Scientist: The target is the bacteriophage CI repressor helix-turn-helix domain-containing protein from Alcaligenaceae.

Target sequence: MMDADGGQKQRIQQKEDELRDRVIYLAMDLAPAGRGIYRYLEERTGIPAARWQNVMLKRQLPTLAMLIALLDYRRPYAEWLLTGDDLGQGRSPSNERWESFLKHREWVQGNKAAGKED

Starting minibinder, the first reference: SEKIKEIVKKFKELEKKAKKGYKELAKKLKDPEKVKETKKDLTDATEEAAKKLKKAVDKDDEDKAQETLDEYGFLVGVILFKAEQ

In silico complex, binder last:
Amino acid sequence: MMDADGGQKQRIQQKEDELRDRVIYLAMDLAPAGRGIYRYLEERTGIPAARWQNVMLKRQLPTLAMLIALLDYRRPYAEWLLTGDDLGQGRSPSNERWESFLKHREWVQGNKAAGKED
Amino acid sequence: SEKIKEIVKKFKELEKKAKKGYKELAKKLKDPEKVKETKKDLTDATEEAAKKLKKAVDKDDEDKAQETLDEYGFLVGVILFKAEQ
């Protein structure tokens, strides 16, 4: 059972994880840097700060409410947010900006991975 | 506890990495105000995280200690990412 379904489940889980990274990127883009980012997201979106925190720290997958809220803010990013590809028509971060985002995201991943996986 | 000792060690390593990342970023930034603001943001984040970690250590609260470390790492990442933009 696990072996037969393992490849499909892992592919879906990877796409979900990648979608989460794109959600984290847009949420960071919406909010100011520093402390209070989750409270700002709550005030702006109505979604509880604790739920934003769980997603930003990769403890939960994004909710549909979060997708809706981010697209109210960044509507042209919809194709990229959902698929990872703007198909040359919508908006997406530049390669340089996305690579910078991923690099700085590794600060969290690297410290957690050193002792325990998420 | 042994897990809390490991978390404290990881916190100090992350603090060192944050200072190194700041120094490298400061060399590349042309805007002195952005450099000054980034240092302040990192210092504030580190001080708050250290207070929370000390409290968790005093209570032997492994879950809170781990949560503190995770949040600190995230904040460092956000601060440096936004400064580089």

Every verdict on binding here is read off predicted structures; nobody has measured any of it.

Could you give me your verdict on the first candidate, Asp70 to Lys: a help, a hindrance, or neither for binding the target?

Colleague: Neither, by the predictions, so the reference stays as it is. Asp70 sits in the binder's helix 3 and forms a salt bridge with the target's Arg59. Lys70 gives that up and lies near Arg59 with the same charge, which should be unfavourable. In return, it hydrogen-bonds to the backbone of the target's Leu57, and the binder's Glu67 picks up a salt bridge with Arg59. These gains may offset the loss.

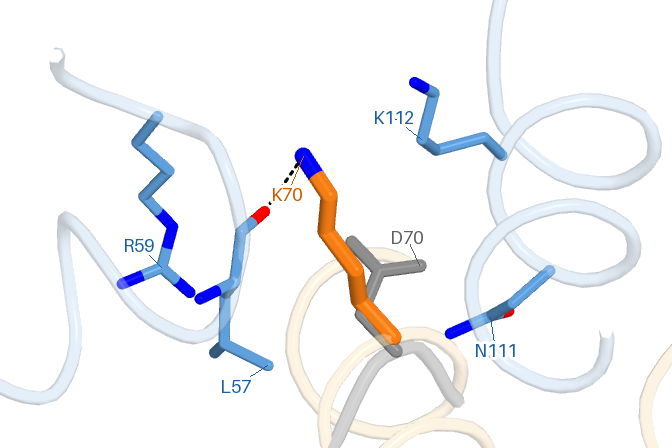
Asp70 to Lys, with the old side chain in gray, the new one in orange and target residues including Leu57 and Arg59 in blue. Here and below, any dashes link polar atoms that lie close in one sampled model; the text follows the consensus of the predictions, so the two can differ.

Scientist: Next is Ala45 to Val, in helix 2. Is it a favourable change for binding the target?

Colleague: Yes, favourable, according to the model, and Val45 is carried forward into the reference. Ala45 has no steady contact with the target. Val45 packs against the target's Gly34 and Arg35. The likely reason is size: a slightly larger nonpolar side chain reaches a surface that alanine's single methyl group leaves uncovered. As this is the only mutation, the gain belongs to it.

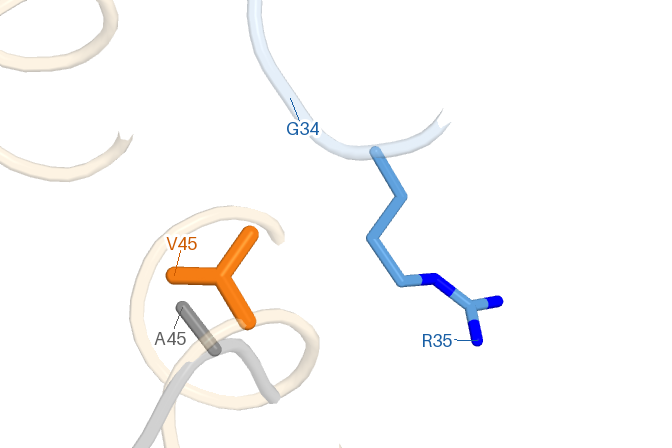
Ala45 to Val beside the target's Gly34 and Arg35.

Scientist: Now three mutations together, all near the end of the chain: Gly73 to Ile, Lys82 to Leu and Gln85 to Tyr. What's their effect on binding?

Colleague: Negative, and the predicted drop is large, so the reference keeps Gly73, Lys82 and Gln85. There, Gly73 lies close to the target's Trp107 and Val108 with only slight contact. Lys82 hydrogen-bonds to the backbone of Met28 and Ala31 on the target and packs on Met28, Pro32 and Ala33. Gln85 hydrogen-bonds to the target's Arg97. With the three mutations, the prediction no longer settles on a way of docking, so there are no new contacts to read. Leucine can't make lysine's hydrogen bonds, which may contribute, but the three changes can't be separated.

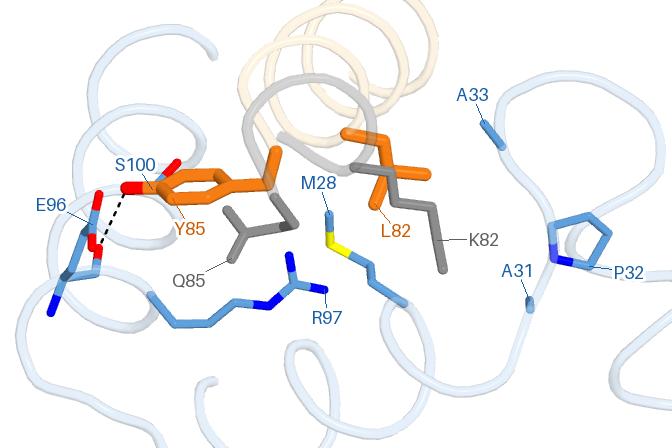
Lys82 to Leu and Gln85 to Tyr, near the target's Met28, Ala31, Pro32, Ala33 and Arg97.

Scientist: The following candidate also changes helix 3: Gln66 to Asp, Phe74 to Tyr and Leu80 to Met. Is it predicted to strengthen or weaken binding to the target?

Colleague: Predicted to weaken it, so none of the three is kept. Asp66 actually gains a salt bridge with the target's Arg59, where Gln66 had no steady contact. Tyr74 touches the same target residues as Phe74: Tyr38, Met56, Leu57 and Val108. Met80 still packs on the target's Trp107 but loses His104. One possible cost is tyrosine's polar hydroxyl in a largely nonpolar pocket, though the trial doesn't isolate it.

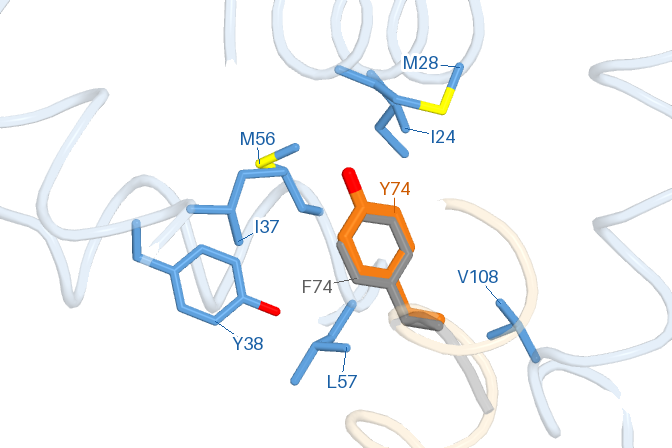
Phe74 to Tyr among target residues including Tyr38, Met56, Leu57 and Val108.

Scientist: What is your verdict on Leu75 to His, Leu80 to Lys and Glu84 to Asp, made together: a help, a hindrance, or neither?

Colleague: Neither, as far as the predictions can tell, and the reference is unchanged. His75 packs on the target's Ile37, which Leu75 only grazes. Leu80 packs on His104 and Trp107 of the target, while Lys80 keeps only His104. Asp84 preserves Glu84's hydrogen bonds to the target's Ser100 and His104. Elsewhere, the binder's Ile79 loses its packing on Gly34, and Gln85 its hydrogen bond to Arg97, but Phe81's backbone gains one to Arg97. Small gains and losses seem to balance.

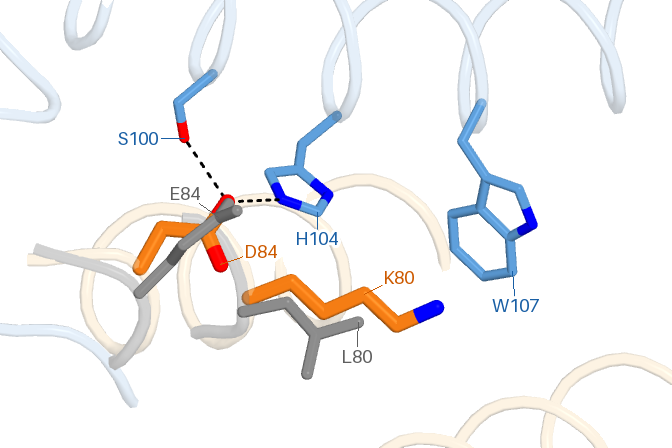
Leu80 to Lys and Glu84 to Asp, near the target's Ser100, His104 and Trp107.

Scientist: Then Gly73 again, this time to Pro and with nothing else altered. Is that a favourable change for binding the target?

Colleague: No, unfavourable, and by a wide margin in the predictions; Gly73 stays. It has little contact with the target, just a light touch on Trp107 and Val108, yet with Pro73 the docking can't be predicted with confidence. The probable explanation lies in the binder itself: proline fits poorly in the middle of a helix, and helix 3 carries most of the interface.

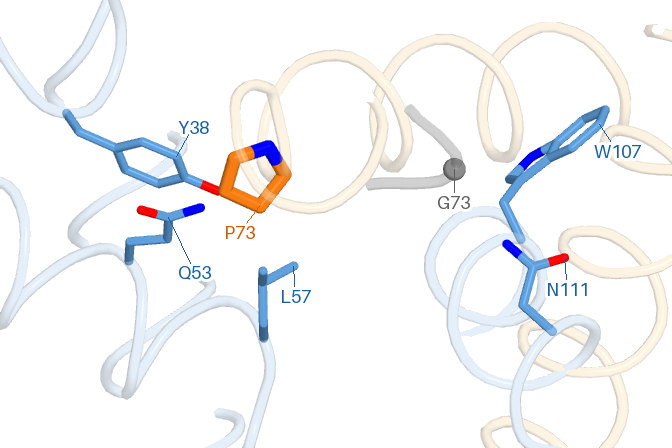
Gly73 to Pro, with the variant laid onto the earlier design's pose, near the target's Tyr38, Leu57 and Trp107.

Scientist: What's the effect on binding of Glu71 to Asp, Leu80 to Phe and Phe81 to Trp as a set?

Colleague: Positive, with a large predicted gain, so all three join Val45 in the reference. Glu71 packs on the target's Tyr38; Asp71 does too, and adds hydrogen bonds to Tyr38 and Gln53. Phe80 keeps Leu80's packing on Trp107 but drops His104. Phe81 already sits among the target's Tyr25, Met28, Arg97, Ser100, Phe101 and His104, and Trp81 holds all of these and reaches Asp29 as well. A larger aromatic side chain filling that pocket is a plausible contributor, but the three mutations share the credit.

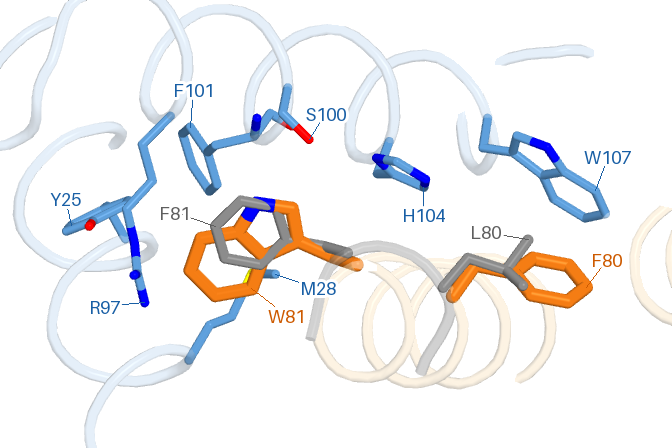
Leu80 to Phe and Phe81 to Trp, near target residues including Tyr25, Met28, Phe101, His104 and Trp107.

Scientist: With that reference, take Glu48 to Gln in helix 2 and Asp71 to Phe in helix 3. Predicted to strengthen or weaken binding?

Colleague: Predicted to weaken it severely; Glu48 and Asp71 remain. Glu48 packs on the target's Arg35 and forms a salt bridge with it. Asp71 hydrogen-bonds to the target's Tyr38 and Gln53. In the candidate, no reliable docked arrangement emerges. Glutamine has no charge to pair with Arg35, and phenylalanine's side chain can't hydrogen-bond as aspartate's does. Either loss could matter, and the pair can't be split.

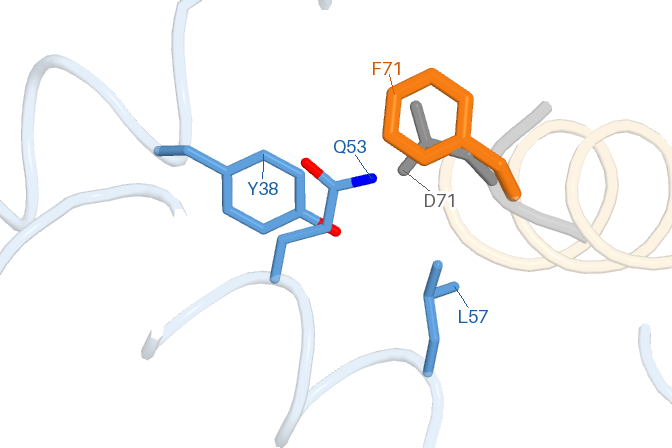
Asp71 to Phe, near the target's Tyr38, Gln53 and Leu57.

Scientist: And your verdict on Glu67 to Asp, Phe74 to Ile and Glu84 to Asn, all in helix 3: a help, a hindrance, or neither?

Colleague: A hindrance, and a large one in the predictions, so the reference stands. Phe74 now packs on five target residues: Met28, Tyr38, Met56, Leu57 and Arg105. Ile74 holds only Met56 and Leu57 of those, plus Val108. Asp67 gains a salt bridge with the target's Arg59, but the binder's Asp70 loses its own. Asn84 keeps just a faint contact with His104. The smaller, non-aromatic side chain at 74 may fill the pocket less well, though it isn't tested alone.

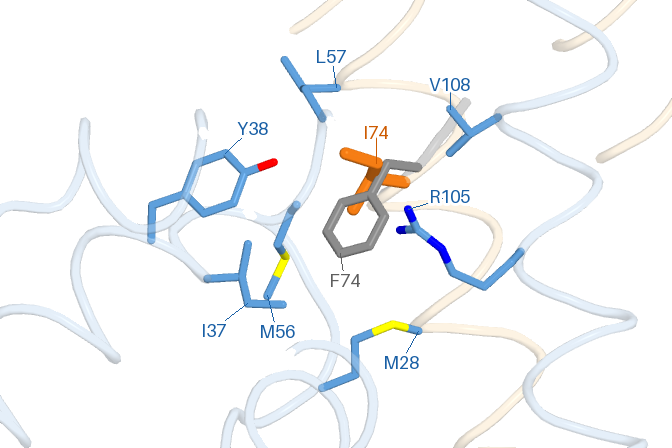
Phe74 to Ile, near target residues including Met28, Tyr38, Met56, Leu57 and Arg105.

Scientist: Is Asp70 to Val together with Trp81 to Gln a favourable change for binding the target?

Colleague: No, unfavourable, again with a large predicted loss, and neither mutation is adopted. Val70 still packs on the target's Leu57 and touches Gln109, but loses the salt bridge with Arg59. Gln81 has only light contact with Tyr25, Met28, Arg97 and Phe101, where Trp81 packs firmly on those and three more target residues. Replacing a large aromatic side chain with a small polar one probably leaves the pocket poorly filled, though Val70 may add to the harm.

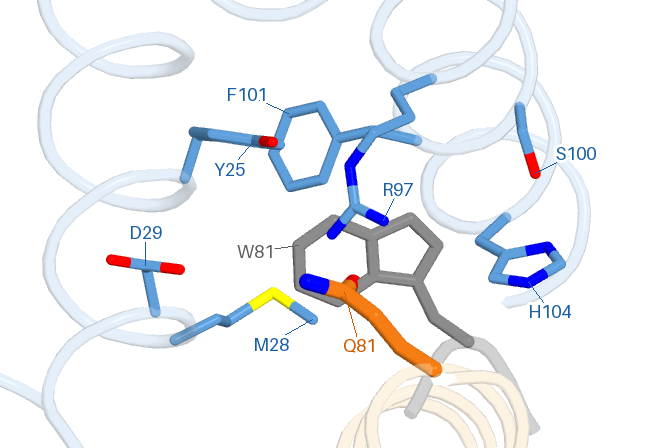
Trp81 to Gln, near target residues including Tyr25, Met28, Arg97, Phe101 and His104.

Scientist: Over to helix 1, with Leu14 to Gln alone. What's its effect on binding?

Colleague: Neutral, on the predictions, so the reference keeps Leu14. Both side chains pack on the target's Trp107. Glutamine is about as long as leucine and can still lie against that ring, which may be why the change in polarity costs so little here.

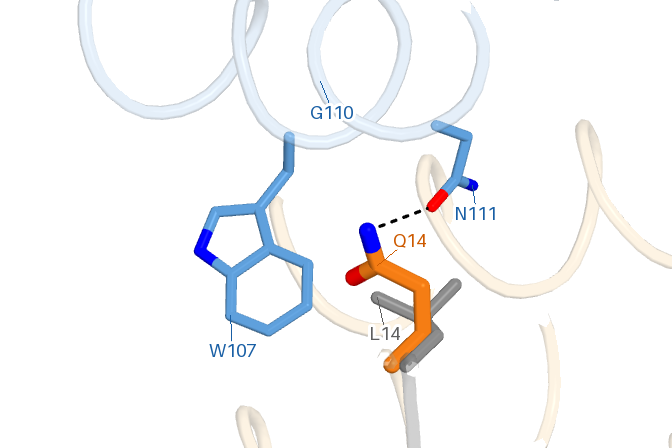
Leu14 to Gln beside the target's Trp107, Gly110 and Asn111.

Scientist: Back in helix 3, Asp70 to His comes with Lys82 to Tyr. Is the candidate predicted to strengthen or weaken binding?

Colleague: Predicted to weaken it, by a lot; Asp70 and Lys82 stay. His70 keeps its packing on the target's Leu57 but not the salt bridge with Arg59. Tyr82 still hydrogen-bonds to the backbone of the target's Met28 and Ala31, though not Asp29, and packs more widely than Lys82. Around helix 2, the binder's Asp44 takes over the salt bridge to Arg35 from Glu48, and Val45 loses Gly34. These shifts don't clearly explain so large a drop.

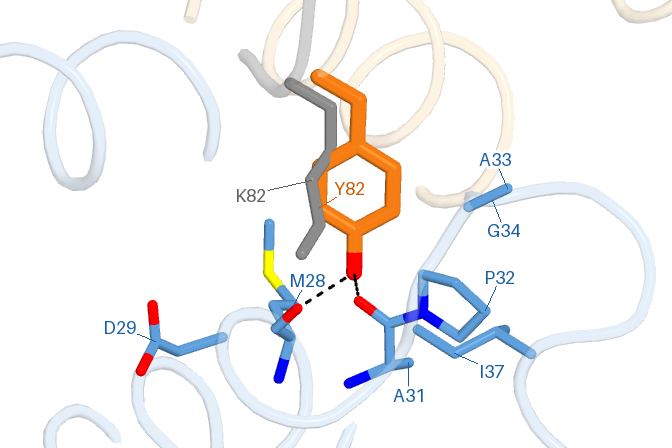
Lys82 to Tyr, near target residues including Met28, Asp29, Ala31, Pro32 and Ala33.

Scientist: What about Glu48 to Tyr, Gly73 to Trp and Gly77 to Arg: a help, a hindrance, or neither?

Colleague: A hindrance, and a severe one as modelled, so all three original residues remain. The binder docks differently here, so contacts can't be compared one for one. Tyr48 loses Glu48's hold on the target's Arg35, and Trp73 finds no steady partner. Arg77 does hydrogen-bond to the backbone of the target's Met28 and Ala31, but lies near the like-charged Arg97. Two bulky side chains in place of glycines may not fit the original arrangement.

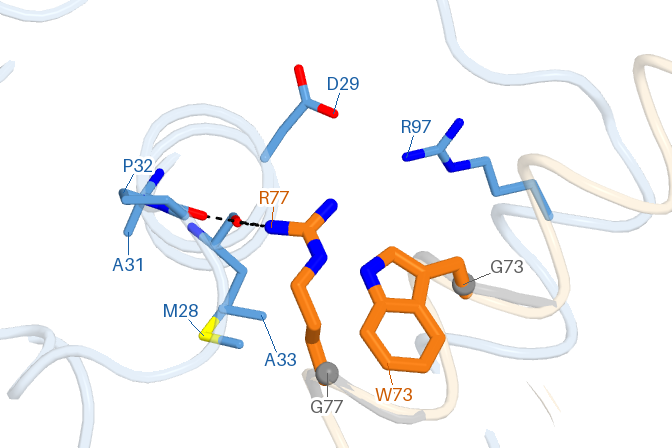
Gly73 to Trp and Gly77 to Arg, with the old binder laid onto the new pose, near the target's Met28, Ala31, Pro32 and Arg97.

Scientist: Is Lys17 to Gln in helix 1, with Asp71 to Lys and Phe80 to Arg in helix 3, a favourable change for binding the target?

Colleague: No, unfavourable; the predicted loss is large, and the reference doesn't change. Gln17 trades packing on the target's Trp107 for a hydrogen bond to it. Arg80 packs on Trp107 and also His104. Lys71, however, loses both of Asp71's hydrogen bonds, to Tyr38 and Gln53, and only packs on Gln53. That makes position 71 a reasonable suspect, since the charge there is reversed, but the trial doesn't prove it.

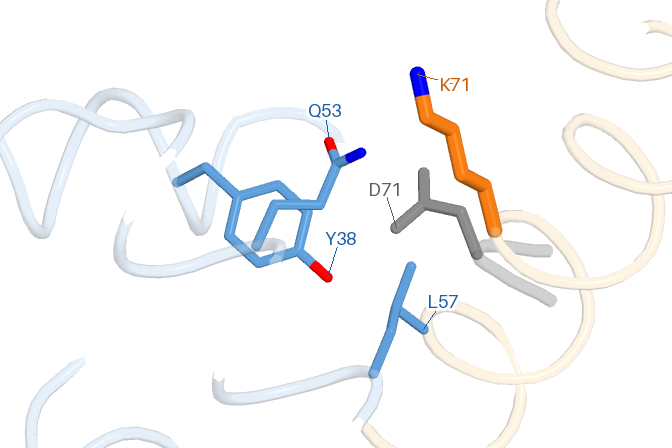
Asp71 to Lys, near the target's Tyr38, Gln53 and Leu57.

Scientist: Consider Asp44 to Asn in helix 2 with Phe74 to Leu in helix 3. The effect on binding?

Colleague: Negative, a plain predicted loss, so Asp44 and Phe74 stay. Asp44 only grazes the target's Arg35, and Asn44 has no steady contact. Leu74 still packs on Tyr38, Met56 and Leu57 but loses Met28 and Arg105. Leucine is smaller than phenylalanine and lacks its ring, so weaker filling of the pocket is the likelier cause, though not an isolated one.

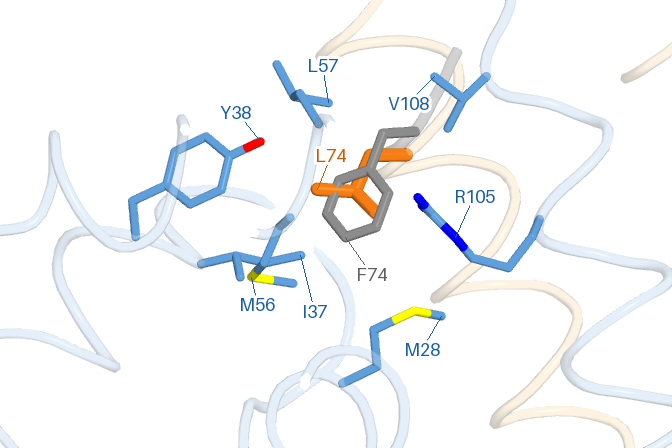
Phe74 to Leu, near target residues including Met28, Tyr38, Met56, Leu57 and Arg105.

Scientist: And Asp41 to Asn in helix 2 with Leu75 to Phe in helix 3: predicted to strengthen or weaken binding?

Colleague: Predicted to strengthen it, and both mutations enter the reference. Asn41 touches the target's Ala33 as lightly as Asp41 did. Leu75 packs on Tyr38 alone, whereas Phe75 covers Arg35, Ile37 and Tyr38. Nearby, the binder's Phe74 adds Ile37, and Glu67 moves from Arg59 to Gln53. The broader aromatic side chain at 75 probably contributes, but Asn41 can't be ruled out.

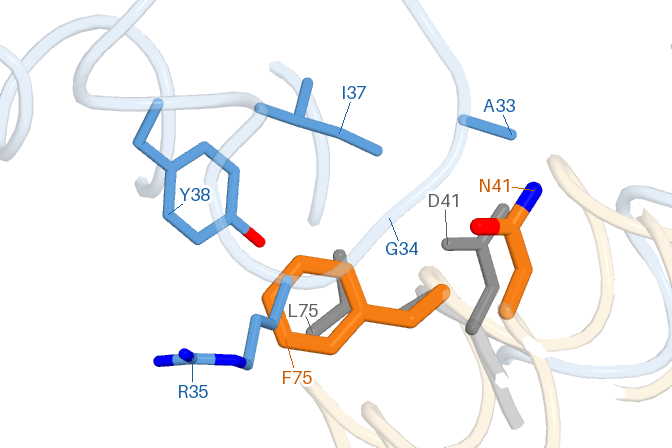
Asp41 to Asn and Leu75 to Phe, near the target's Ala33, Arg35, Ile37 and Tyr38.

Scientist: So which design is the overall best?

Colleague: That last candidate, predicted to bind far better than the starting design. It carries Asn41, Val45, Asp71, Phe75, Phe80 and Trp81.

Final sequence: SEKIKEIVKKFKELEKKAKKGYKELAKKLKDPEKVKETKKNLTDVTEEAAKKLKKAVDKDDEDKAQETLDDYGFFVGVIFWKAEQ

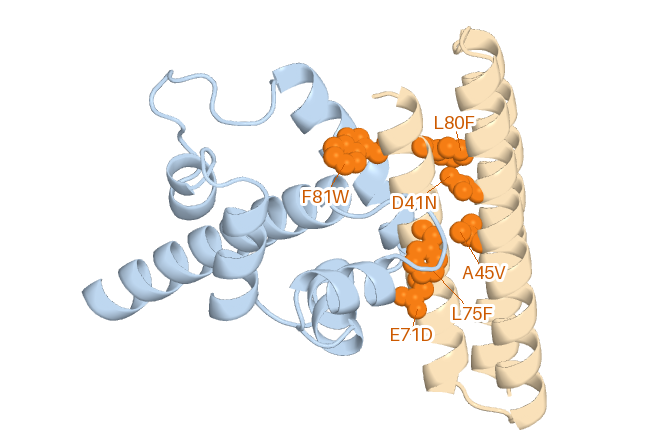
The whole final complex, with the target in pale blue, the binder in pale orange and the side chains that differ from the start as orange spheres.

Scientist: What does this target want from a binder, then?

Colleague: Mostly a well-formed helix 3 with large aromatic side chains on its target-facing side. The predictions favor Trp81 in the pocket lined by the target's Tyr25, Met28, Phe101 and His104, and Phe74 against Tyr38, Met56 and Leu57. Tyrosine, isoleucine and leucine at 74 all appear in weaker candidates, though always with other mutations. Phe75 looks useful over Ile37 and Tyr38, with the same caution.

Polar groups matter around that core. A short acid at 71 suits Tyr38 and Gln53; phenylalanine and lysine there both belong to candidates that fare far worse. Lys82 suits the exposed backbone around Met28 and Ala31, and Glu48 suits Arg35, though their replacements were never tested alone.

Keep Gly73: proline alone is predicted to be ruinous, and isoleucine and tryptophan fail in company. In helix 2, a small nonpolar residue at 45 helps by itself. Some places are forgiving: Leu14 accepts glutamine, and Asp70 accepts lysine, at least in the starting design. So the predictions favor filling the pockets, keeping the matched polar contacts and leaving the helix 3 glycine alone.